The target was a BrnT family toxin from Polynucleobacter kasalickyi.

Target sequence: MQKSAQKHDVHPTESEEIFFNSPLIISNDTEHSNNEKRYLVLGITNKKRFLTVICTLRESDTLIRVISARDQYRKKRIVYAKATKT

Starting minibinder sequence: MSYVEVEINIDDNGGFIIYINGDSDLEGKKITLEKLQKILKEIKSKLSSDAISILRFLISLYKRAIEEEEAAQ

Backbone model:
Amino acid sequence: MQKSAQKHDVHPTESEEIFFNSPLIISNDTEHSNNEKRYLVLGITNKKRFLTVICTLRESDTLIRVISARDQYRKKRIVYAKATKT
Amino acid sequence: MSYVEVEINIDDNGGFIIYINGDSDLEGKKITLEKLQKILKEIKSKLSSDAISILRFLISLYKRAIEEEEAAQ
């Protein structure tokens, strides 16, 4: 039986899709900037899934390493929804 | 004519936020390789090193996506 947790997993293609759709909101995750830098990304997939992605940059800023990807929870969705208004 | 809105703000925790939004009357709010390159060239002096790194990654990602589409044809 498929677990409901699989419905919450974000496929790698979905994590990449948000970088091709607007708006795209990127902030640093700065509380520990002495270590490898992390970025928090808010975006939307091609199928209108609202994602929060935490990632780092690799290979001289040409690749990302996704640390986590999940649906935006309420606080982030409110921030993102304001950005989608004209 | 279209332009790209870029907004850099300090959030409540002292971080930064890069807001990238495409603006085109005919194409809607699409982000394109050309817009990303234009942002980096035009406002680089206002960008943090983190923002520059993110833009360089986005440019690289868009170039690879274009190359992968061409290779698949």

All structures and binding outcomes described here were estimated by computation, and none has been measured.

The first design was I17V/N21R/D50E. On binder strand 2, I17 grazed target I25–S27 and N21 lay near target S22, P23 and A83, while D50 on helix 2 made a salt bridge to target K37 and a hydrogen bond to Y39. The combination was predicted to impair binding severely. No reliable complex emerged, so the responsible mutation could not be identified, and the starting design remained the parent sequence.

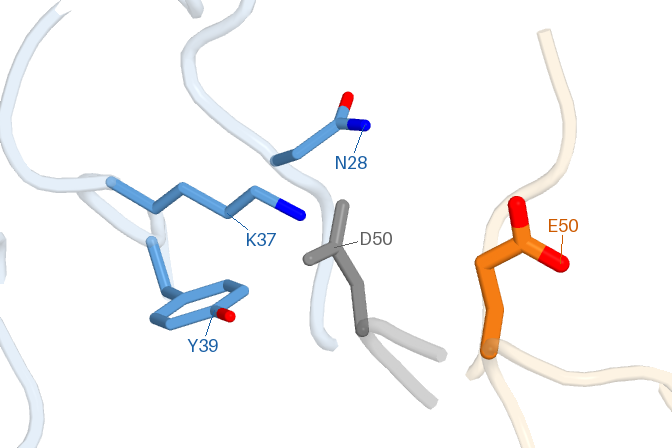
D50E overlaid on the earlier pose near target N28, K37 and Y39, with the old side chain gray, the new one orange and target residues blue. Dashes in these pictures mark polar contacts in a single prediction; the text goes by what most predictions agree on, which may be fewer bonds.

In G15K/Y19M/I54L, the original G15 skirted target N28, Y19 contacted target P23, I25 and A83, and I54 rested against target I26 and Y39. This variant was modelled as a far weaker binder than the parent sequence. Its placement was uncertain, leaving no contacts to explain why.

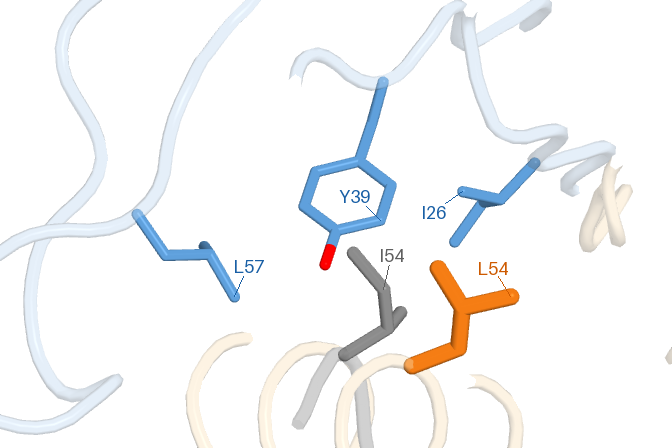
I54L overlaid on the earlier pose beside target I26, Y39 and L57.

D50Y/L58K/S60P changed helix 2, where D50 paired with target K37, L58 touched target F19 and L24, and S60 met target T62. With these mutations, the binder appeared in the prediction to bind much less tightly, and found no convincing position. A charge in a hydrophobic patch and a proline within a helix were both plausible liabilities.

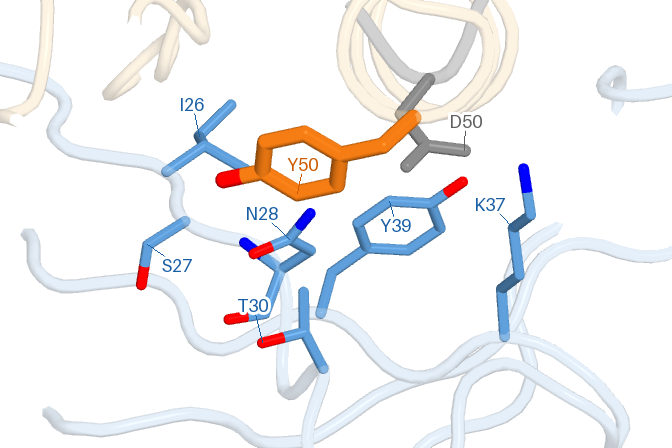
D50Y overlaid on the earlier pose near target N28, K37 and Y39.

Next came F16D/I20V/L58F. Binder F16 lay against target N28, I20 paired with the backbone of target L24, and L58 covered target F19 and L24. The mutations impaired computed binding. D16 made only glancing contact, V20 bonded to target S22 instead, and F58 shifted toward target I26. Binder R56 gained a salt bridge to target D61, but binder I18 lost its backbone bond to target I26, suggesting that disrupted strand pairing outweighed the gain.

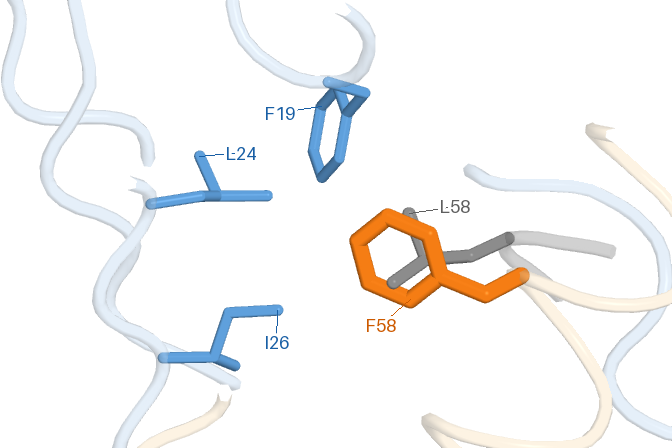
L58F among target F19, L24 and I26.

F16Y/I20F/I54K altered the same two strand positions, facing target N28 and L24, along with I54, which sat on target I26 and Y39. The variant was a much weaker predicted binder than the parent sequence. There was no trustworthy pose, though lysine may have been poorly suited to the largely nonpolar site around binder position 54.

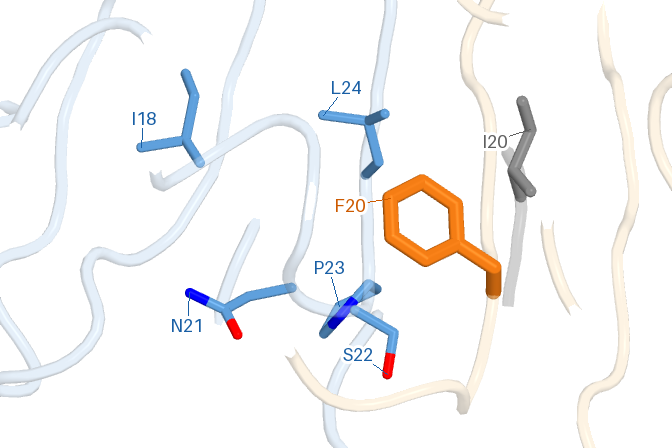
I20F overlaid on the earlier pose near target S22, P23 and L24.

For I17V/L58I/Y62Q, binder I17 had skimmed the target strand, L58 had touched target F19 and L24, and Y62 had contacted target F19 and F20, hydrogen bonding to the F19 backbone. With these changes, the binder was expected to hold on far less tightly. It could not be placed with confidence; thinner coverage of the target phenylalanines was one possible cause.

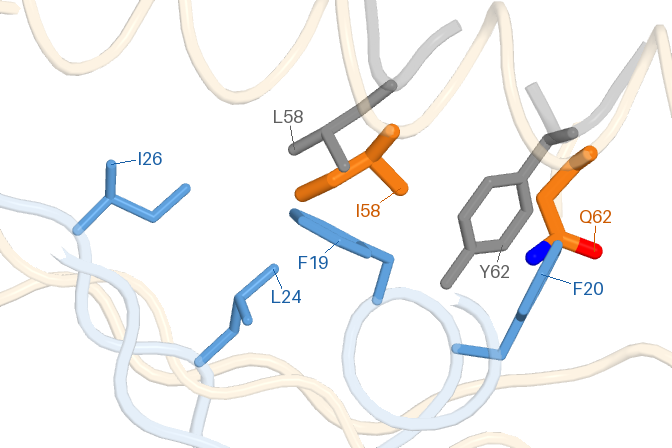
L58I/Y62Q overlaid on the earlier pose beside target F19, F20, L24 and I26.

F16Y/F57K/A65L replaced F16 beside target N28, A65 against target F20, and F57, which nestled among target F19, L57, T62, L63 and I64. The set sharply reduced predicted binding, and no dependable complex formed. I suspected the exchange of a well-enclosed aromatic ring for a charge, although that mutation was not tested alone.

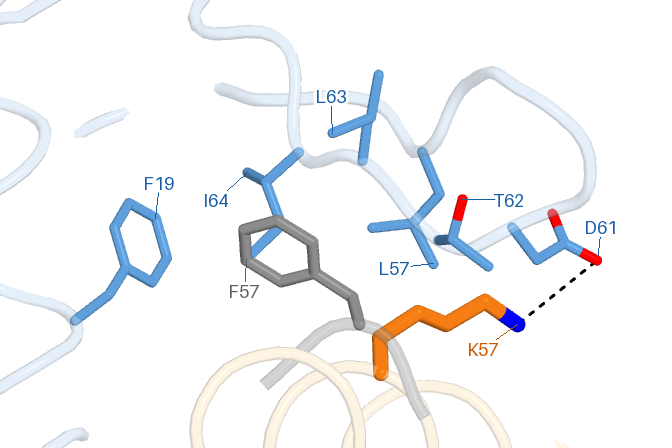
F57K among target F19, L57, T62, L63 and I64.

In I18L/R56K/A65Y, binder I18 had bonded to the backbone of target I26, R56 had brushed target D61, and A65 had touched target F20. The variant was essentially no different from the parent sequence in computed binding, and was not kept. L18 retained the backbone bond and added side-chain contact with target I26, K56 stayed peripheral, and Y65 still met target F20. Small gains and losses elsewhere may have cancelled.

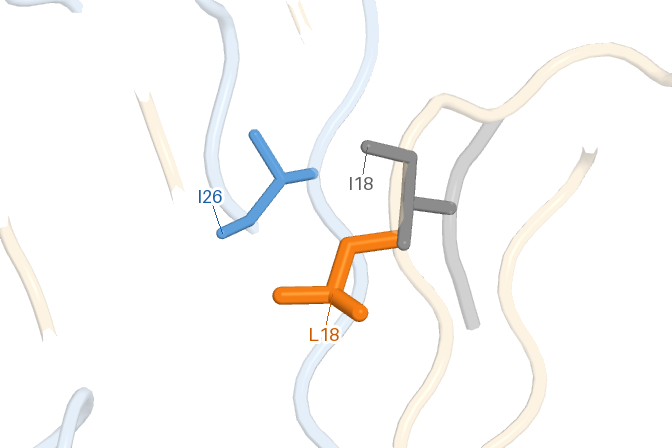
I18L beside target I26.

I17A/I18V/F57P changed I17 and I18, which ran alongside target I25–S27, and F57 in the pocket around target L57 and I64. With this set, the modelled binder bound much less tightly, with no credible pose. Proline could have both emptied the pocket and distorted helix 2.

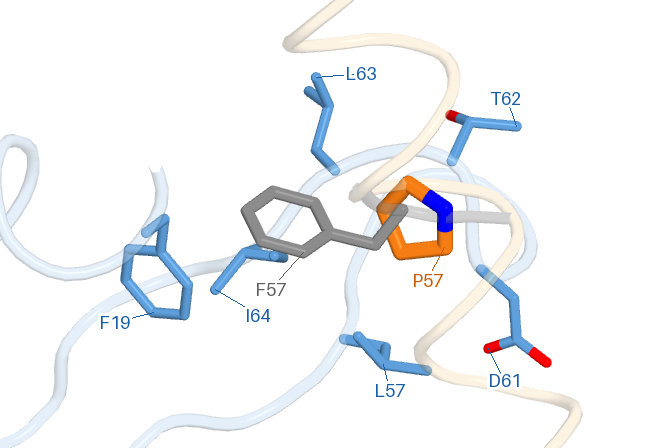
F57P amid target F19, L57, T62, L63 and I64.

Y19F/I54R/R56S involved Y19, hydrogen bonded to the backbone of target A83, I54 on target I26 and Y39, and R56 at the fringe of target D61. These mutations were predicted to damage binding badly. The complex was unresolved, but a positive charge at binder position 54 had again accompanied a large loss.

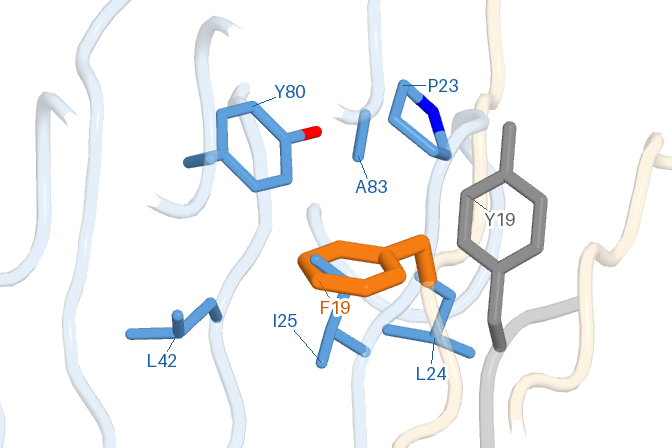
Y19F overlaid on the earlier pose near target P23, I25 and A83.

Y19H/F57I/L58G replaced Y19, beside target P23, I25 and A83, and the neighboring F57 and L58, which shared target F19. The variant came out as a far weaker binder in the calculation, with no settled position. Shrinking both helix side chains probably removed too much hydrophobic surface.

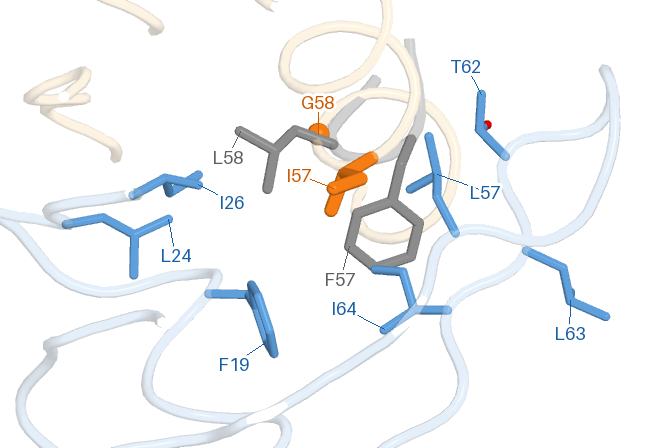
F57I/L58G facing target F19, L24, I26, L57 and I64.

I17V/D50E/L61D combined changes to I17, near target I25–S27, D50, against target K37 and Y39, and L61, against target F19 and F20. With them, the binder was predicted to bind much more tightly, and this became the parent sequence. V17 remained peripheral, E50 lost the salt bridge but kept a hydrogen bond to target Y39, and binder D61 touched only target F20. Binder S53 gained a hydrogen bond to target K37, and I54 reached target L57, so helix 2 may have seated better. The first design had shared I17V/D50E, so N21R, L61D or both accounted for the different outcomes, though the contacts did not clearly say how.

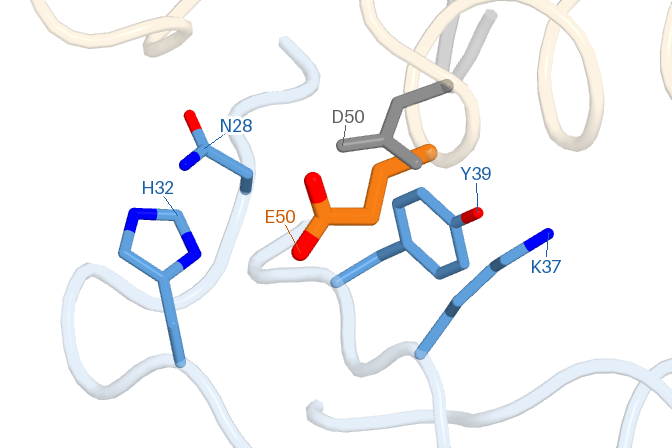
D50E near target N28, H32, K37 and Y39.

On this background, G22D/I54A/F57Q changed G22, backbone bonded to target S22, I54, touching target I26, Y39 and L57, and F57 in its pocket. The mutations greatly weakened modelled binding and left no reliable pose. Stripping two central hydrophobic side chains seemed the likeliest explanation.

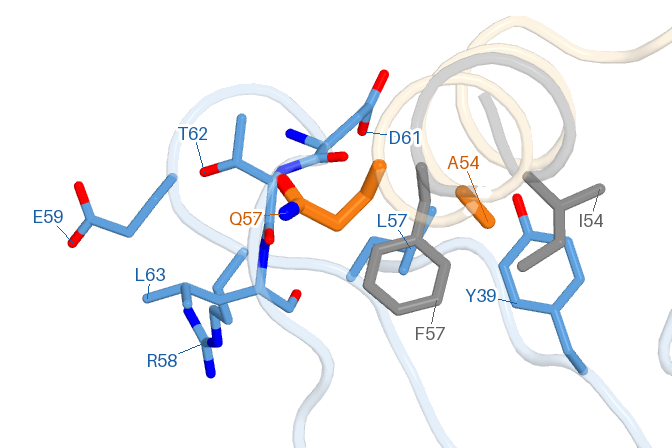
F57Q/I54A overlaid on the earlier pose near target Y39, L57, T62 and L63.

In Y19I/G22A/D61N, binder Y19 had bonded to target A83, G22 to target S22, and binder D61 had rested on target F20. This variant was a stronger predicted binder than the parent sequence and replaced it. I19 lay against target I25, while binder N21 took over the hydrogen bond to the A83 backbone. A22 and N61 kept their predecessors' contacts, and binder Y62 lost its bond to target F19. Isoleucine's preference for strands and a neutral residue beside target F20 may each have helped, but neither was isolated.

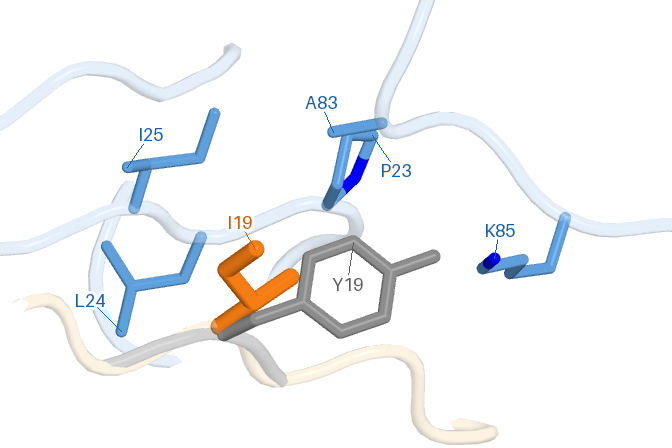
Y19I near target P23, I25, A83 and K85.

S53W/L58I/Y62H altered S53, hydrogen bonded to target K37 and D61, L58, now on target F19 and I26, and Y62, on target F20. With these mutations, the binder was computed to bind less tightly. W53 traded the hydrogen bonds for contact with target L57, D61 and T62, I58 let go of target F19, and H62 made no consistent contact. As with the earlier L58I/Y62Q combination, poorer coverage of target F19 and F20 could explain the loss.

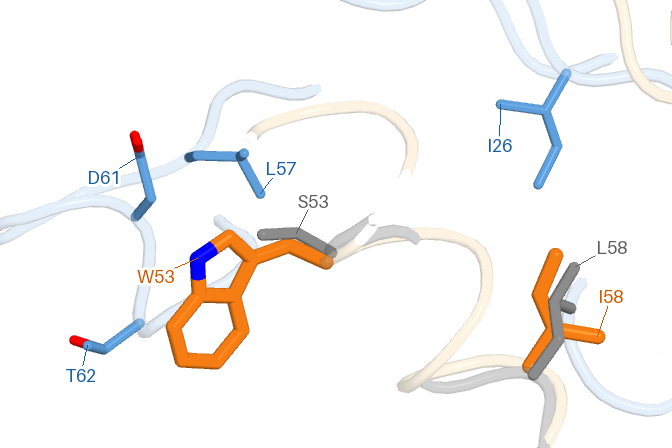
S53W/L58I near target I26, L57, D61 and T62, with the old binder overlaid on the new pose.

N21K/S24N/I54M changed binder N21, which touched target P23 and K85 and bonded to A83, loop residue S24, just reaching target F20, and I54, on target I26, Y39 and L57. The set hardly moved predicted binding and was not adopted. K21 kept only the A83 bond, N24 settled against target F20, and M54 held target I26 and Y39 but not L57. Methionine apparently supplied enough nonpolar bulk.

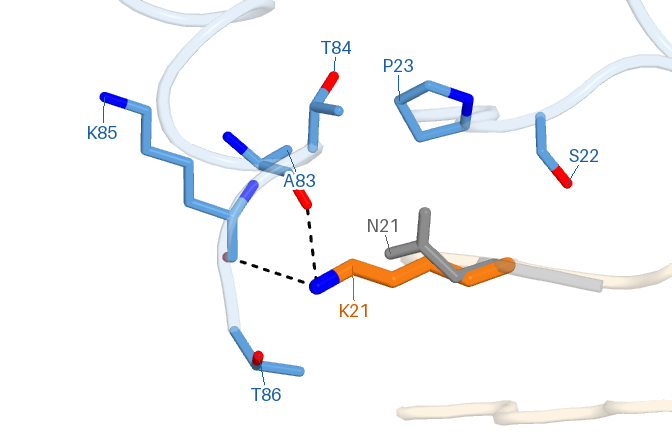
N21K near target P23, A83, T84 and K85.

For F16M/S24K/S53G, binder F16 had spanned target I26–N28 and Y39, S24 had bordered target F20, and S53 had bonded to target K37 and D61. The variant matched the parent sequence in expected binding and was also left behind. M16 preserved most contacts, K24 hydrogen bonded to target N21 and N46, and G53 made only fleeting contact. The serine's bonds were evidently dispensable or compensated.

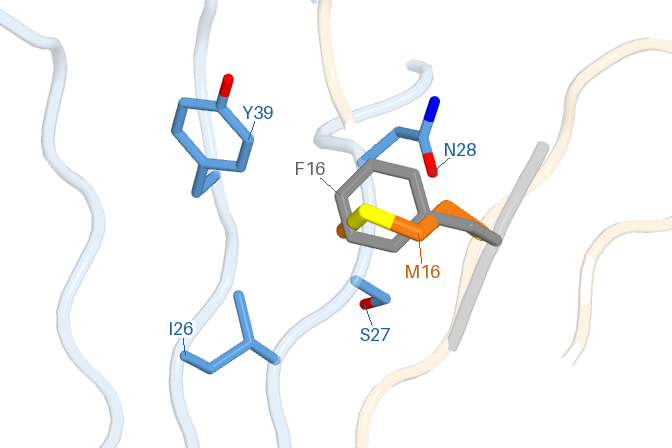
F16M beside target I26, S27, N28 and Y39.

G15R/I19P/L58R replaced G15 near target N28, I19 on target I25, and L58 on target F19 and I26. With these changes, the binder was predicted to bind far less tightly and could not be positioned reliably. Proline may have disturbed the pairing strand, and arginine brought a charge to a hydrophobic site.

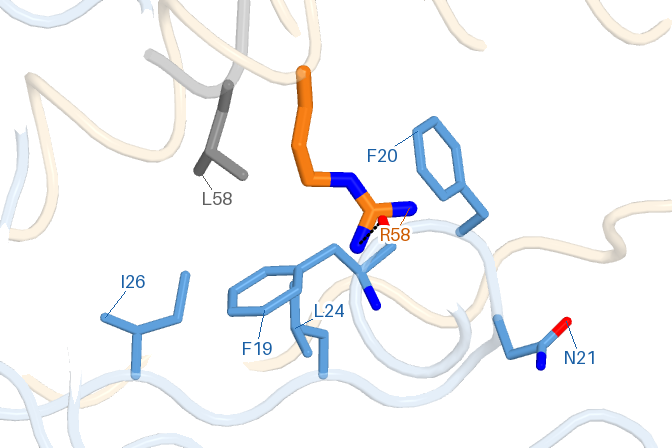
L58R near target F19, F20, L24 and I26.

The best design overall was therefore the Y19I/G22A/D61N variant, carrying I17V/Y19I/G22A/D50E/L61N relative to the start. It had a confidently modelled interface and far better predicted binding than the starting design.

Final sequence: MSYVEVEINIDDNGGFVIIINADSDLEGKKITLEKLQKILKEIKSKLSSEAISILRFLISNYKRAIEEEEAAQ

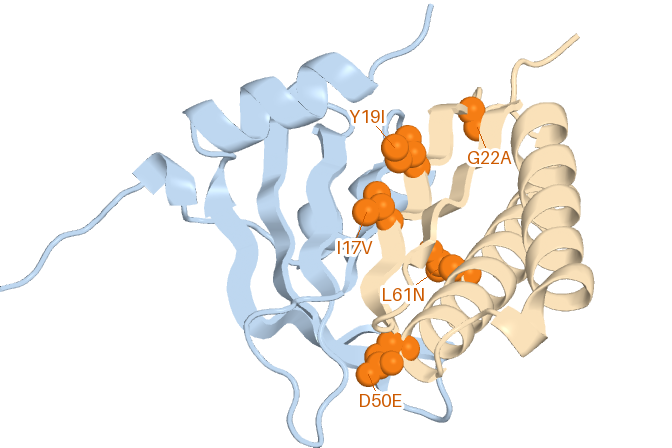
The final complex, with the target pale blue, the binder pale orange and side chains that differ from the start shown as orange spheres.

The predictions favored a binder that paired strand 2 with target S22–N28, using the backbones of I18 and I20, with nonpolar side chains at binder positions 16 and 19 and a hydrogen bond from position 21 to target A83. On helix 2, they favored F57 in the pocket of target F19, L57 and T62–I64, isoleucine or methionine at 54 over target I26 and Y39, and L58 against target F19 and I26. Around target F20, binder Y62 and a small polar residue at 61 served well, as did E50 beside target K37 and Y39.

The changes to avoid were charges or much smaller side chains at binder positions 54, 57 and 58, and prolines in the strand or helix. Every design that replaced F57 or L58 lost predicted binding, whereas positions 24 and 65 accepted substitutions. Because mutations always came in groups, these preferences remained inferences.